An antibody that binds this site has to satisfy two kinds of chemistry at once. The surface is mostly helical and dotted with arginine, lysine and glutamine side chains, which want charged or polar partners. Between them lie greasy patches of isoleucine, valine, leucine and phenylalanine, which want to be covered, and a small acidic spot made by one aspartate and one glutamate. A side chain that suits one of these areas can be wasted, or worse, a few ångströms away. The target is an HTH araC/xylS-type domain-containing protein from Gammaproteobacteria; domains of this family typically bind DNA. Every structure and every ranking described here is computed, and none has been measured.

Target sequence: MWVTQLANQVSLTERTLQRRFQKATGHNPNQYLQRLRVQNACDCLESTSHSFELIANQVGYEDISACRKAFINIVGLTPREFRKRF
Starting antibody Fv, heavy then light chain: VH: EVQLQQSGAELVKPGSSVKISCKTSGDFFTMYHMNWVKQSHGKSLEWIGNIFPRFGLTRYNQKFKGKATLTVDKSSSTAYIQLNSLTSEDSAVYYCARGNPNFPSSGYNPFDYWGQGTTLTVSS VL: DIVMTQSPASLSASVGDTVTITCRASEFISNALTWYQQKQGGSPQLLVYAASNLADAVPSRFSGSGSGTQFSLKINRLQPEDFGTYYCQHSTISYSAFGGGTKLEIK

Predicted structure:
Amino acid sequence: MWVTQLANQVSLTERTLQRRFQKATGHNPNQYLQRLRVQNACDCLESTSHSFELIANQVGYEDISACRKAFINIVGLTPREFRKRF
Amino acid sequence: EVQLQQSGAELVKPGSSVKISCKTSGDFFTMYHMNWVKQSHGKSLEWIGNIFPRFGLTRYNQKFKGKATLTVDKSSSTAYIQLNSLTSEDSAVYYCARGNPNFPSSGYNPFDYWGQGTTLTVSS
Amino acid sequence: DIVMTQSPASLSASVGDTVTITCRASEFISNALTWYQQKQGGSPQLLVYAASNLADAVPSRFSGSGSGTQFSLKINRLQPEDFGTYYCQHSTISYSAFGGGTKLEIK
């Protein structure tokens, strides 16, 4: 479960993260985690020339396809389209 | 709790411009698409467009290109719609609405929170 | 463009009735269909997403069904707070279309 790791990364207890997540987004912790990881992926795509495969791993995805789908769903562009434009 | 608070009602003359604000609370303002919707005569809903605040990436319904301009202020978590060259046909209630794609569904983007609406009246 | 066609445009019913509202998409949209409820004087609020999933705090007397191009919203045992206008929507990040709405009035 990634909830403990995320809570530690942002200096929150698991209960506080669940409460803050619920207040802010109205979504389960998995959707919160996906949005955080995609935000980090955007940062990496802007600041590096790393391949998307490497970036997906660095932000916590084992499955690059899952990262690509989450990125497209949240941002509305493929990682390639994002880099071309930004 | 997530809330979208819009600016107040506007009464304006034809030919002028107006800017409507939508201030949000909650985390990740920059990572949610903010949509704008027009409701004419208390009935039909029309999608105007959206903006992804992190990059200022906008998409417009073709009908509203040239009429509407979407912007954000990331530091205040506020989205804006500017409407230009107003006519009586622009009189409507305008809503902001947060798009929240339901993972893992590809491409689907329901609007989970709505502002209270801003009534715009364009009259001479 | 995808056209969303709702029927009926208006509907009169009594408290306790069961009603069904339909929505047809001009193209296949899988389950990418949302229902909103707009009470008089309020803004639209999320009611059902992905054709059949109830949003938070929505009573179980509401149910959505359908896939592809044909969708329905059913309300069992209508309560006074259920009267208002209902909208279906197909929406992606790049495109959104609403149905024309169904006004549900007290008989």

Residues carry the prefix H: or L: for the binder's heavy or light chain and are numbered sequentially along each chain; target residues are labelled as such. The starting design is the first lead, and a mutant's changes are kept only when it replaces the lead. The heavy chain makes nearly all the modelled contacts. In its first binding loop, CDR-H1, H:Phe28 and H:Met31 lie along a target helix around Arg35 and Gln39. In CDR-H2, H:Arg54 forms salt bridges with target Asp43 and Glu46, while H:Phe52 and H:Phe55 cover hydrophobic side chains. CDR-H3 reaches target Asn73, Arg35 and Gln31.

The first mutant has tyrosine in place of H:Asp27 in CDR-H1, valine in place of H:Arg54 and tryptophan in place of H:Phe55 in CDR-H2, and glutamate in place of H:Pro101 in CDR-H3. It is predicted to be strongly deleterious. The original residues make a salt bridge to target Arg20 (H:Asp27), salt bridges to Asp43 and Glu46 (H:Arg54), and contacts with Val75, Phe82 and Phe86 (H:Phe55) and Asn73 (H:Pro101). The model settles on no reliable placement for the mutant, so its new contacts cannot be read. Valine offers the acidic pair neither charge nor a hydrogen bond, which may contribute, but four changes arrive together.

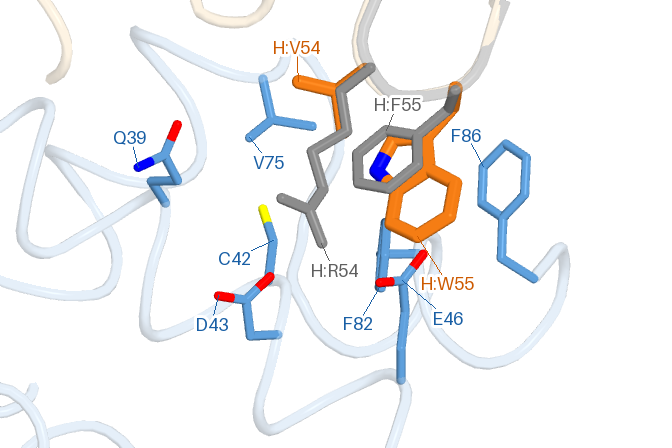
Valine in place of H:Arg54 and tryptophan in place of H:Phe55, laid onto the earlier pose, near target Asp43, Glu46, Phe82 and Phe86; the old side chains are gray, the new ones orange and the target's residues blue. The close-ups each come from a single predicted structure, whose polar contacts are dashed; the text goes by what most predictions agree on, which may be fewer bonds.

The second mutant puts serine in place of H:Arg59 in CDR-H2 and glycine in place of H:Ser106 in CDR-H3. It scores below the current lead. H:Arg59 hydrogen-bonds to the backbone of target Gly76, and the serine makes no lasting contact, probably because it is too short to reach. H:Ser106 touches nothing steadily before or after the change. That points towards position 59 without proving it, and H:His33 also loses its contact with target Val75.

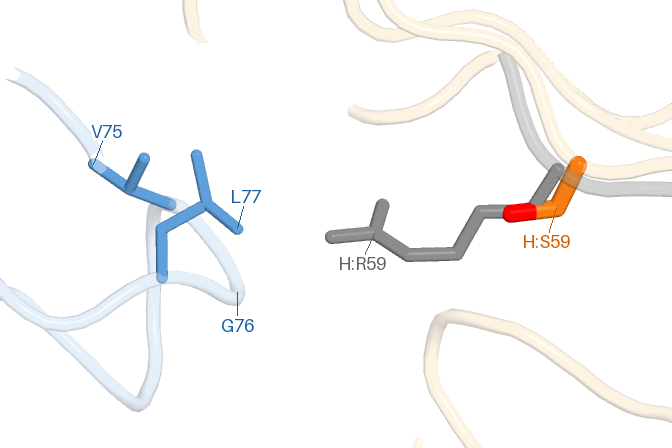
Serine in place of H:Arg59, shown with target Val75, Gly76 and Leu77.

Another mutant carries aspartate in place of H:Ser106 and leucine in place of H:Pro110, both in CDR-H3. It comes out ahead in the prediction and becomes the current lead. Neither original residue has a steady contact. The new aspartate only grazes target Lys69, an approach that opposite charges should favor, while H:Leu110 still touches nothing. Elsewhere, H:Phe55 reaches target Leu77, H:Pro101 reaches Ile74, and H:Asn102 gives up its hydrogen bond to Gln31. These modest shifts do not fully explain the gain, nor do they divide it between the two changes.

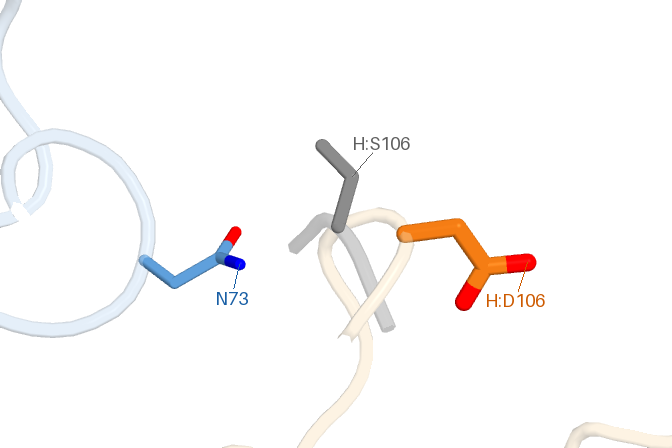
Aspartate in place of H:Ser106, shown with target Asn73.

The next mutant replaces four phenylalanines: tyrosine in place of H:Phe28 in CDR-H1, of H:Phe52 and of H:Phe55 in CDR-H2, and asparagine in place of H:Phe103 in CDR-H3. It is expected to be a weaker binder than the lead. H:Phe28 lies against target Tyr32, Arg35, Leu36 and Gln39; the tyrosine keeps Tyr32 and adds His27 but loses the rest. At position 52, contact with Ile74 goes and Val75 stays. At position 55, the tyrosine gains Cys42 and a hydrogen bond to Glu46, keeps Phe82 and Phe86, and gives up Val75 and Leu77. H:Phe103 leaves Gln34, and its replacement only brushes Asn73. The whole binder shifts, and the lost hydrophobic contact may outweigh the new hydrogen bond, though no single change can be blamed.

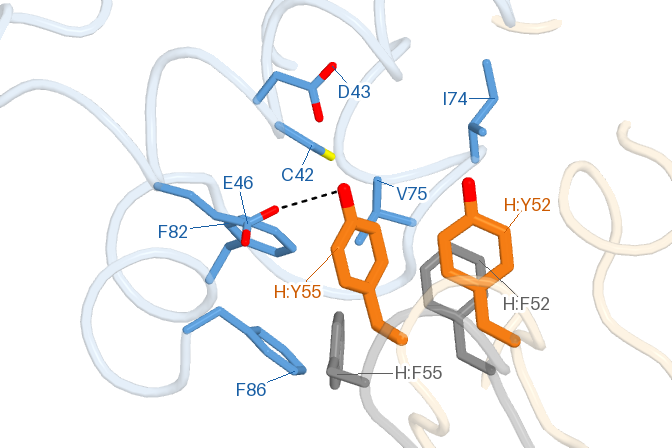
Tyrosine in place of both H:Phe52 and H:Phe55, shown with target Glu46, Ile74, Val75, Phe82 and Phe86.

A further mutant combines serine in place of H:Asp27 and glutamine in place of H:Tyr32 in CDR-H1, valine in place of H:Phe103 in CDR-H3, and valine in place of L:Asp56 in CDR-L2. It is predicted to be neutral, and the lead stays as it is. H:Asp27 now hydrogen-bonds to target Tyr32, and the serine keeps only fleeting contacts there. H:Tyr32 hydrogen-bonds to target His27 and Arg35; glutamine keeps the first bond and still lies against Arg35. H:Val103 holds Gln34 and adds Asn73, while L:Asp56 had only a glancing contact with Gln22 to lose. Glutamine is polar, like tyrosine's hydroxyl end, which may be why the swap is tolerated in this company.

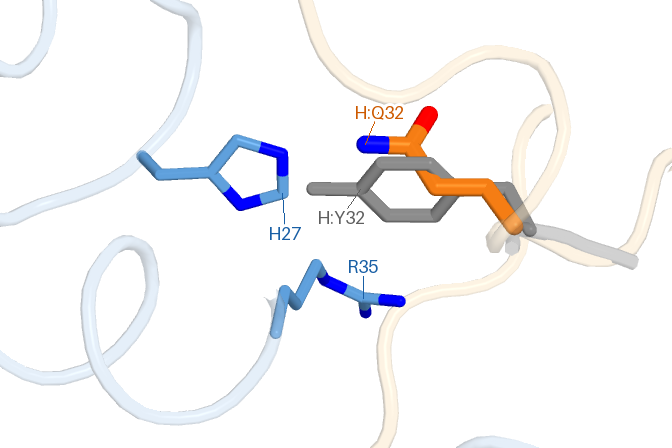
Glutamine in place of H:Tyr32, shown with target His27 and Arg35.

Valine in place of H:Met31 in CDR-H1, tryptophan in place of H:Phe52 and tyrosine in place of H:Leu57 in CDR-H2, and leucine in place of H:Pro101 in CDR-H3 make up the next mutant. It comes out behind in the prediction. H:Met31 makes a backbone hydrogen bond to target Arg35, and its side chain covers Arg35, Val38 and Gln39. Valine keeps the backbone bond but, being shorter, loses Val38 and Gln39. The tryptophan trades Ile74 for Cys42, the tyrosine adds Arg85 and Phe86 to Leu77, and H:Leu101 keeps Ile74 but not Asn73. The binder also moves, so gains and losses are tangled together.

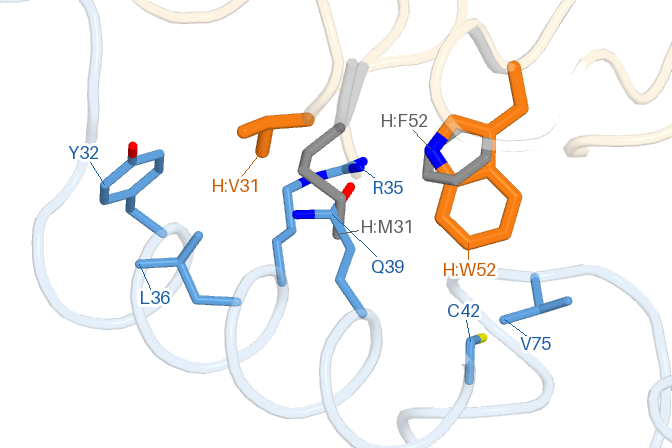
Valine in place of H:Met31 and tryptophan in place of H:Phe52, with the old binder laid onto the new pose, near target Arg35, Gln39, Cys42 and Val75.

The following mutant has leucine in place of H:Phe28 in CDR-H1 and leucine in place of H:Pro104 in CDR-H3. It scores far below the current lead. H:Phe28 spans target Tyr32, Arg35, Leu36 and Gln39, whereas H:Pro104 has no steady contact. No dependable arrangement emerges for the mutant. Leucine lacks the flat aromatic ring that covers this mixed stretch of helix, a likely but unproven cause, since the two changes are never separated.

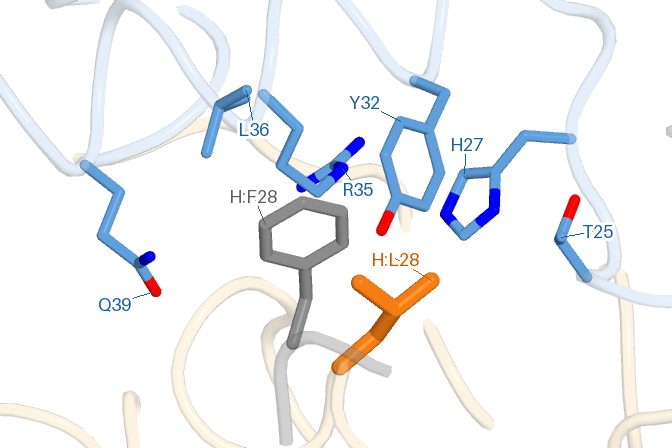
Leucine in place of H:Phe28, laid onto the earlier pose, near target Tyr32, Arg35, Leu36 and Gln39.

Next come isoleucine in place of H:Phe55 in CDR-H2 and, in CDR-H3, aspartate in place of H:Pro101, tyrosine in place of H:Phe103 and threonine in place of H:Pro104. This mutant is predicted to be beneficial, and all four changes join the current lead. The isoleucine gives up target Val75 and Leu77, keeps Phe82 and Phe86, and adds Arg85. H:Asp101 retains the proline's contacts with Asn73 and Ile74 and gains a salt bridge with Arg35. H:Tyr103 loses Gln34, and H:Thr104 touches nothing, as the proline did. The new pairing of opposite charges is a plausible source of the gain, but the other changes may share in it.

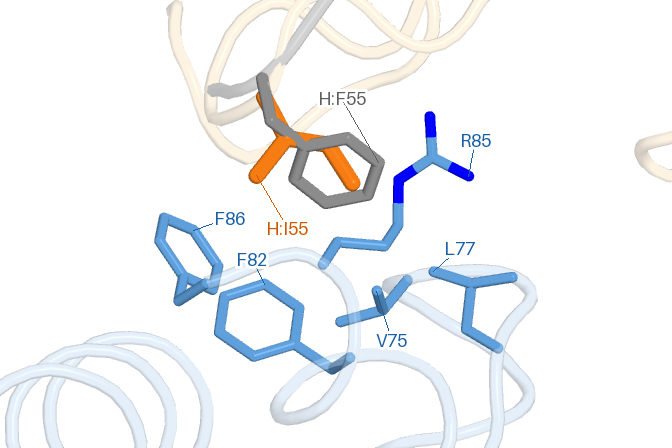
Isoleucine in place of H:Phe55, shown with target Val75, Leu77, Phe82, Arg85 and Phe86.

The next mutant places tryptophan at H:Tyr32 in CDR-H1, tyrosine at H:Leu57 in CDR-H2, and valine at H:Asp101 and glycine at H:Asp106 in CDR-H3. It is predicted to be severely harmful. Tryptophan still lies against target His27 and Arg35 but loses both hydrogen bonds. The tyrosine keeps Leu77 and adds Arg85. Valine keeps only Asn73, and the salt bridge from H:Asp101 to Arg35 disappears, as does the one that H:Asp106 makes with Lys69 in the lead. Losing two negative charges that face basic residues probably hurts, though the mutant cannot show how much each change costs.

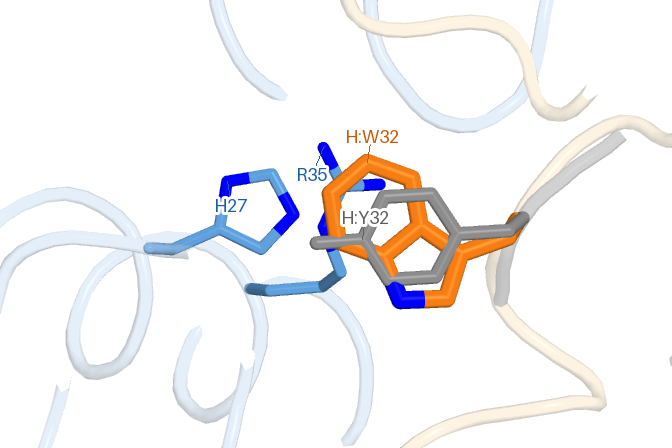
Tryptophan in place of H:Tyr32, shown with target His27 and Arg35.

A single change follows: tryptophan in place of H:Met31 in CDR-H1. It is expected to be a much weaker binder. This happens even though the tryptophan keeps the backbone hydrogen bond to target Arg35, still covers Arg35 and Gln39, and exchanges Val38 for Tyr32 and Leu36. Its neighbors pay for it: H:Asp27 loses contact with Tyr32, and H:Phe28 loses Arg35 and Leu36. The bulky ring seems to crowd out residues that were already well placed. Since nothing else changes, the penalty belongs to this substitution.

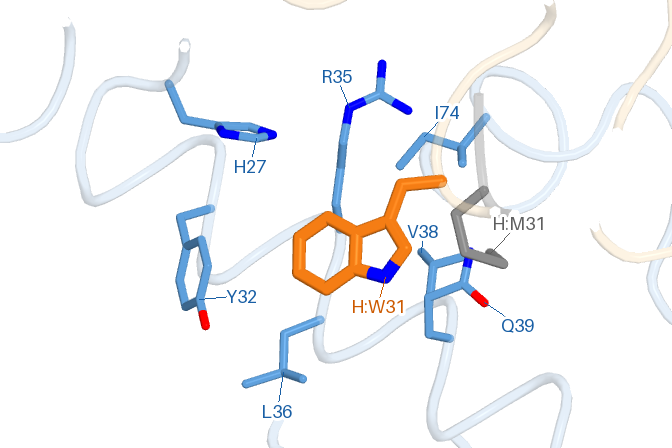
Tryptophan in place of H:Met31, shown with target Tyr32, Arg35, Leu36, Val38 and Gln39.

Two neighbors in CDR-H1 change in the next mutant, with valine in place of H:Met31 and leucine in place of H:Tyr32. The prediction puts it far behind the lead. In the lead, H:Met31 covers target Arg35, Val38 and Gln39, and H:Tyr32 hydrogen-bonds to His27 and Arg35. The mutant's placement is too uncertain to interpret. Leucine's side chain cannot hydrogen-bond at all, which may matter beside two polar partners, but valine's part in the loss remains open.

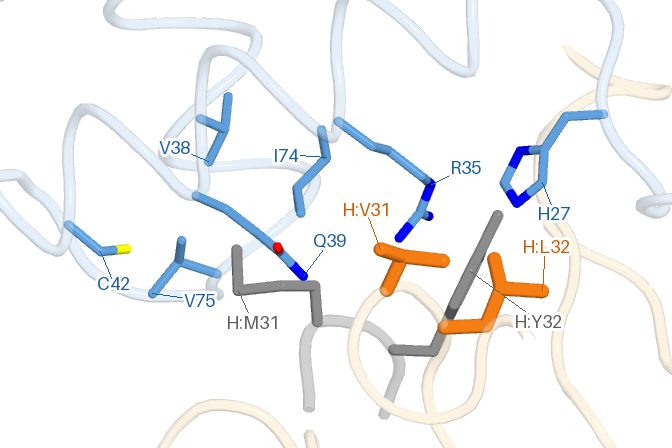
Valine in place of H:Met31 and leucine in place of H:Tyr32, shown with target His27, Arg35, Val38 and Gln39.

The mutant after that has isoleucine in place of H:Asp27 in CDR-H1, methionine in place of H:Ile55 in CDR-H2, and glutamine in place of H:Asn102 and leucine in place of H:Ser105 in CDR-H3. It is predicted to be deleterious. H:Ile27 touches target Thr25, His27 and Tyr32 but lacks the aspartate's hydrogen bond to Tyr32. The methionine swaps Arg85 for Leu77 while keeping Phe82 and Phe86. H:Gln102 merely skims Gln31, where asparagine had a firmer contact, and position 105 is idle throughout. The contacts change only modestly and do not single out a cause.

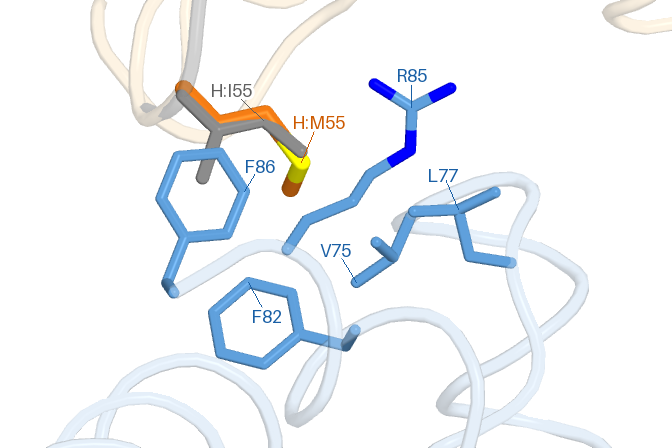
Methionine in place of H:Ile55, shown with target Leu77, Phe82, Arg85 and Phe86.

Valine in place of H:Phe52 in CDR-H2 and asparagine in place of H:Tyr113 in CDR-H3 form another mutant. It scores far below the current lead. Valine still meets target Val75, as the phenylalanine does, but it is smaller and probably covers less of the surface. The asparagine loses H:Tyr113's contact with Gly26. Nearby, H:Tyr32 gives up its hydrogen bond to Arg35, and H:Asp101 lets go of Ile74. Both substitutions remove aromatic bulk, so the loss cannot be assigned to either one.

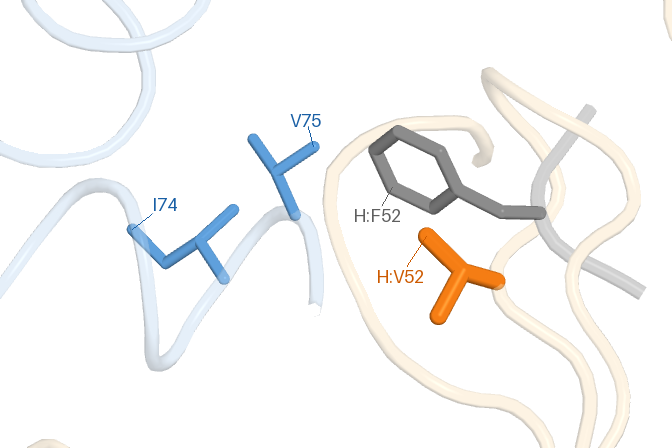
Valine in place of H:Phe52, shown with target Ile74 and Val75.

Another single change puts tyrosine in place of H:Arg54 in CDR-H2. It comes out ahead in the prediction and is the new current lead. The arginine touches target Cys42 and forms salt bridges with Asp43 and Glu46. The tyrosine gives those up, yet it hydrogen-bonds to both acidic residues and to the backbone of Asp43, keeps Cys42, and adds Phe82 and Phe86. A side chain that is both aromatic and polar appears to suit a spot where acids and phenylalanines meet. H:Leu57 also gains Arg85, and H:Asn102 gains a hydrogen bond to Arg35.

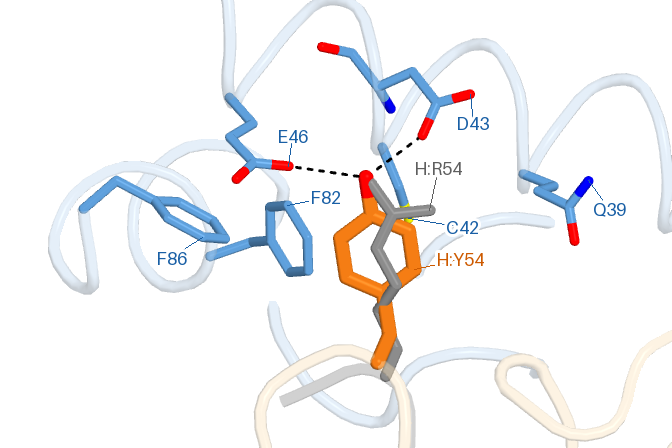
Tyrosine in place of H:Arg54, shown with target Cys42, Asp43, Glu46, Phe82 and Phe86.

The next mutant has leucine in place of H:Thr30 in CDR-H1, histidine in place of H:Tyr54 in CDR-H2, glutamine in place of H:Arg98 in CDR-H3, and methionine in place of L:Ile93 in CDR-L3. It is predicted to be highly deleterious. Histidine keeps a hydrogen bond to target Asp43 and touches Gln39, but it loses Glu46, Cys42, Phe82 and Phe86. The residues at H:30, H:98 and L:93 have only slight contacts to begin with, and glutamine at H:98 loses even those. The binder shifts, and H:Phe28 parts from Arg35 and Leu36. The smaller ring at position 54 may be the main weakness, but the changes are not tested apart.

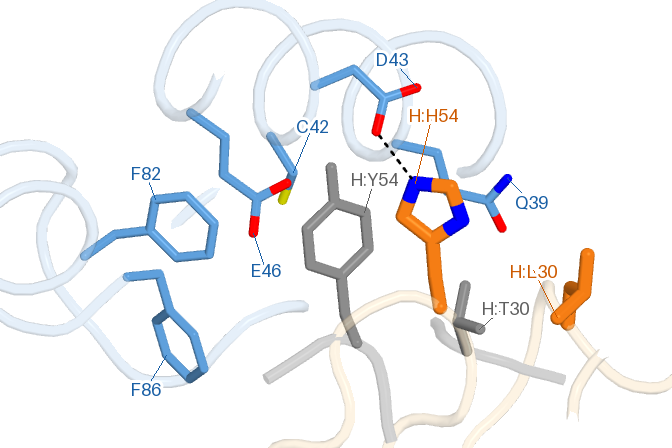
Histidine in place of H:Tyr54 and leucine in place of H:Thr30, shown with target Gln39, Asp43, Glu46, Phe82 and Phe86.

Phenylalanine in place of H:Tyr54 is the only change in the following mutant. It is expected to be a far weaker binder than the lead. The two side chains differ by one hydroxyl group, yet every hydrogen bond to target Asp43 and Glu46 disappears. The ring also leaves Phe82 and Phe86, keeping Cys42 and touching Gln39, as the binder shifts. The likely reading is that the hydroxyl helps to hold the ring in place, so an aromatic ring alone is not enough here.

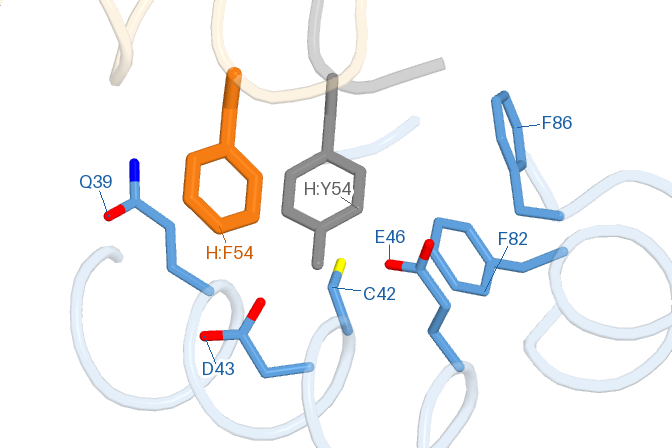
Phenylalanine in place of H:Tyr54, shown with target Gln39, Cys42, Asp43, Glu46, Phe82 and Phe86.

One more mutant joins glycine in place of H:Phe28, valine in place of H:Met31 and phenylalanine in place of H:Tyr32 in CDR-H1 with glutamate in place of H:Tyr54 in CDR-H2. The prediction places it far below the lead. Three of the replaced residues cover or hydrogen-bond to the helix around target Arg35, and H:Tyr54 bonds to Asp43 and Glu46. No trustworthy pose remains to show what replaces those contacts. Glutamate would bring a negative charge towards two others, which is probably unfavorable, but the other three changes also strip away side chains in use.

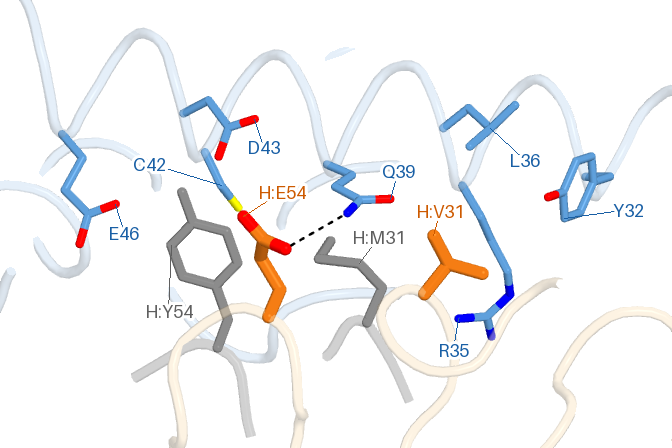
Valine in place of H:Met31 and glutamate in place of H:Tyr54, shown with target Arg35, Gln39, Cys42, Asp43 and Glu46.

The best design overall is therefore the lead with tyrosine at H:54. It also carries H:Ile55, H:Asp101, H:Tyr103, H:Thr104, H:Asp106 and H:Leu110, and it is predicted to be a far stronger binder than the starting antibody.

Sequence of the best design: VH: EVQLQQSGAELVKPGSSVKISCKTSGDFFTMYHMNWVKQSHGKSLEWIGNIFPYIGLTRYNQKFKGKATLTVDKSSSTAYIQLNSLTSEDSAVYYCARGNDNYTSDGYNLFDYWGQGTTLTVSS VL: DIVMTQSPASLSASVGDTVTITCRASEFISNALTWYQQKQGGSPQLLVYAASNLADAVPSRFSGSGSGTQFSLKINRLQPEDFGTYYCQHSTISYSAFGGGTKLEIK

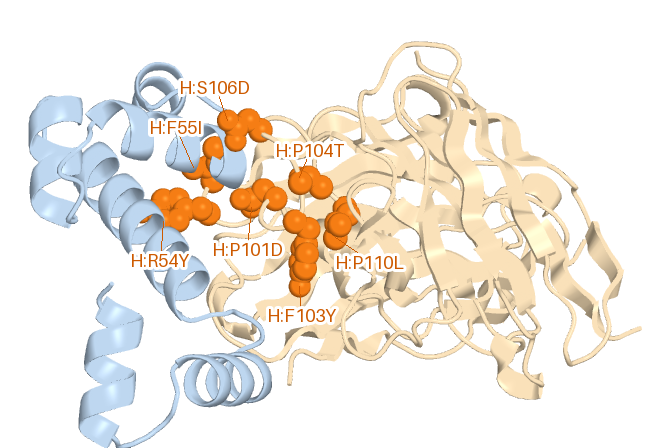
The whole complex of the best design, with the target in pale blue, the binder in pale orange and the side chains that differ from the start as orange spheres.

The predictions favor a binder that works mainly through its heavy chain and matches each part of this surface separately. Position H:54 gives the clearest lesson, because two changes there are tested alone: tyrosine is preferred to arginine, and phenylalanine is much worse than tyrosine. Beside target Asp43, Glu46, Phe82 and Phe86, the side chain should be aromatic and able to hydrogen-bond. Valine, histidine and glutamate appear there only in mutants that fall far behind, always with other changes.

H:Met31 is best kept. Tryptophan alone is strongly disfavored, and valine occurs only in losing combinations, so a flexible side chain of middling size seems to fit. H:Phe28 should probably stay as well, since tyrosine, leucine and glycine all appear in mutants that lose ground. H:Tyr32 seems to need polar character near target His27 and Arg35: glutamine is tolerated in a neutral combination, while tryptophan, leucine and phenylalanine occur in poor ones.

In CDR-H3, aspartate at H:101 and H:106 faces target Arg35 and Lys69. Both arrive in improved mutants and are lost together in a much weaker one, so acidic side chains look favorable there, although neither is tested alone. Glutamate at H:101 appears only in a poor combination, so negative charge by itself may not be enough. In CDR-H2, H:Phe52 is safest unchanged, H:55 accepts isoleucine against Phe82 and Phe86, and H:Arg59 is worth keeping for its hydrogen bond to the backbone of Gly76. What to avoid is bulk that displaces good neighbors, greasy side chains that abandon a polar partner, and negative charge beside Asp43 and Glu46.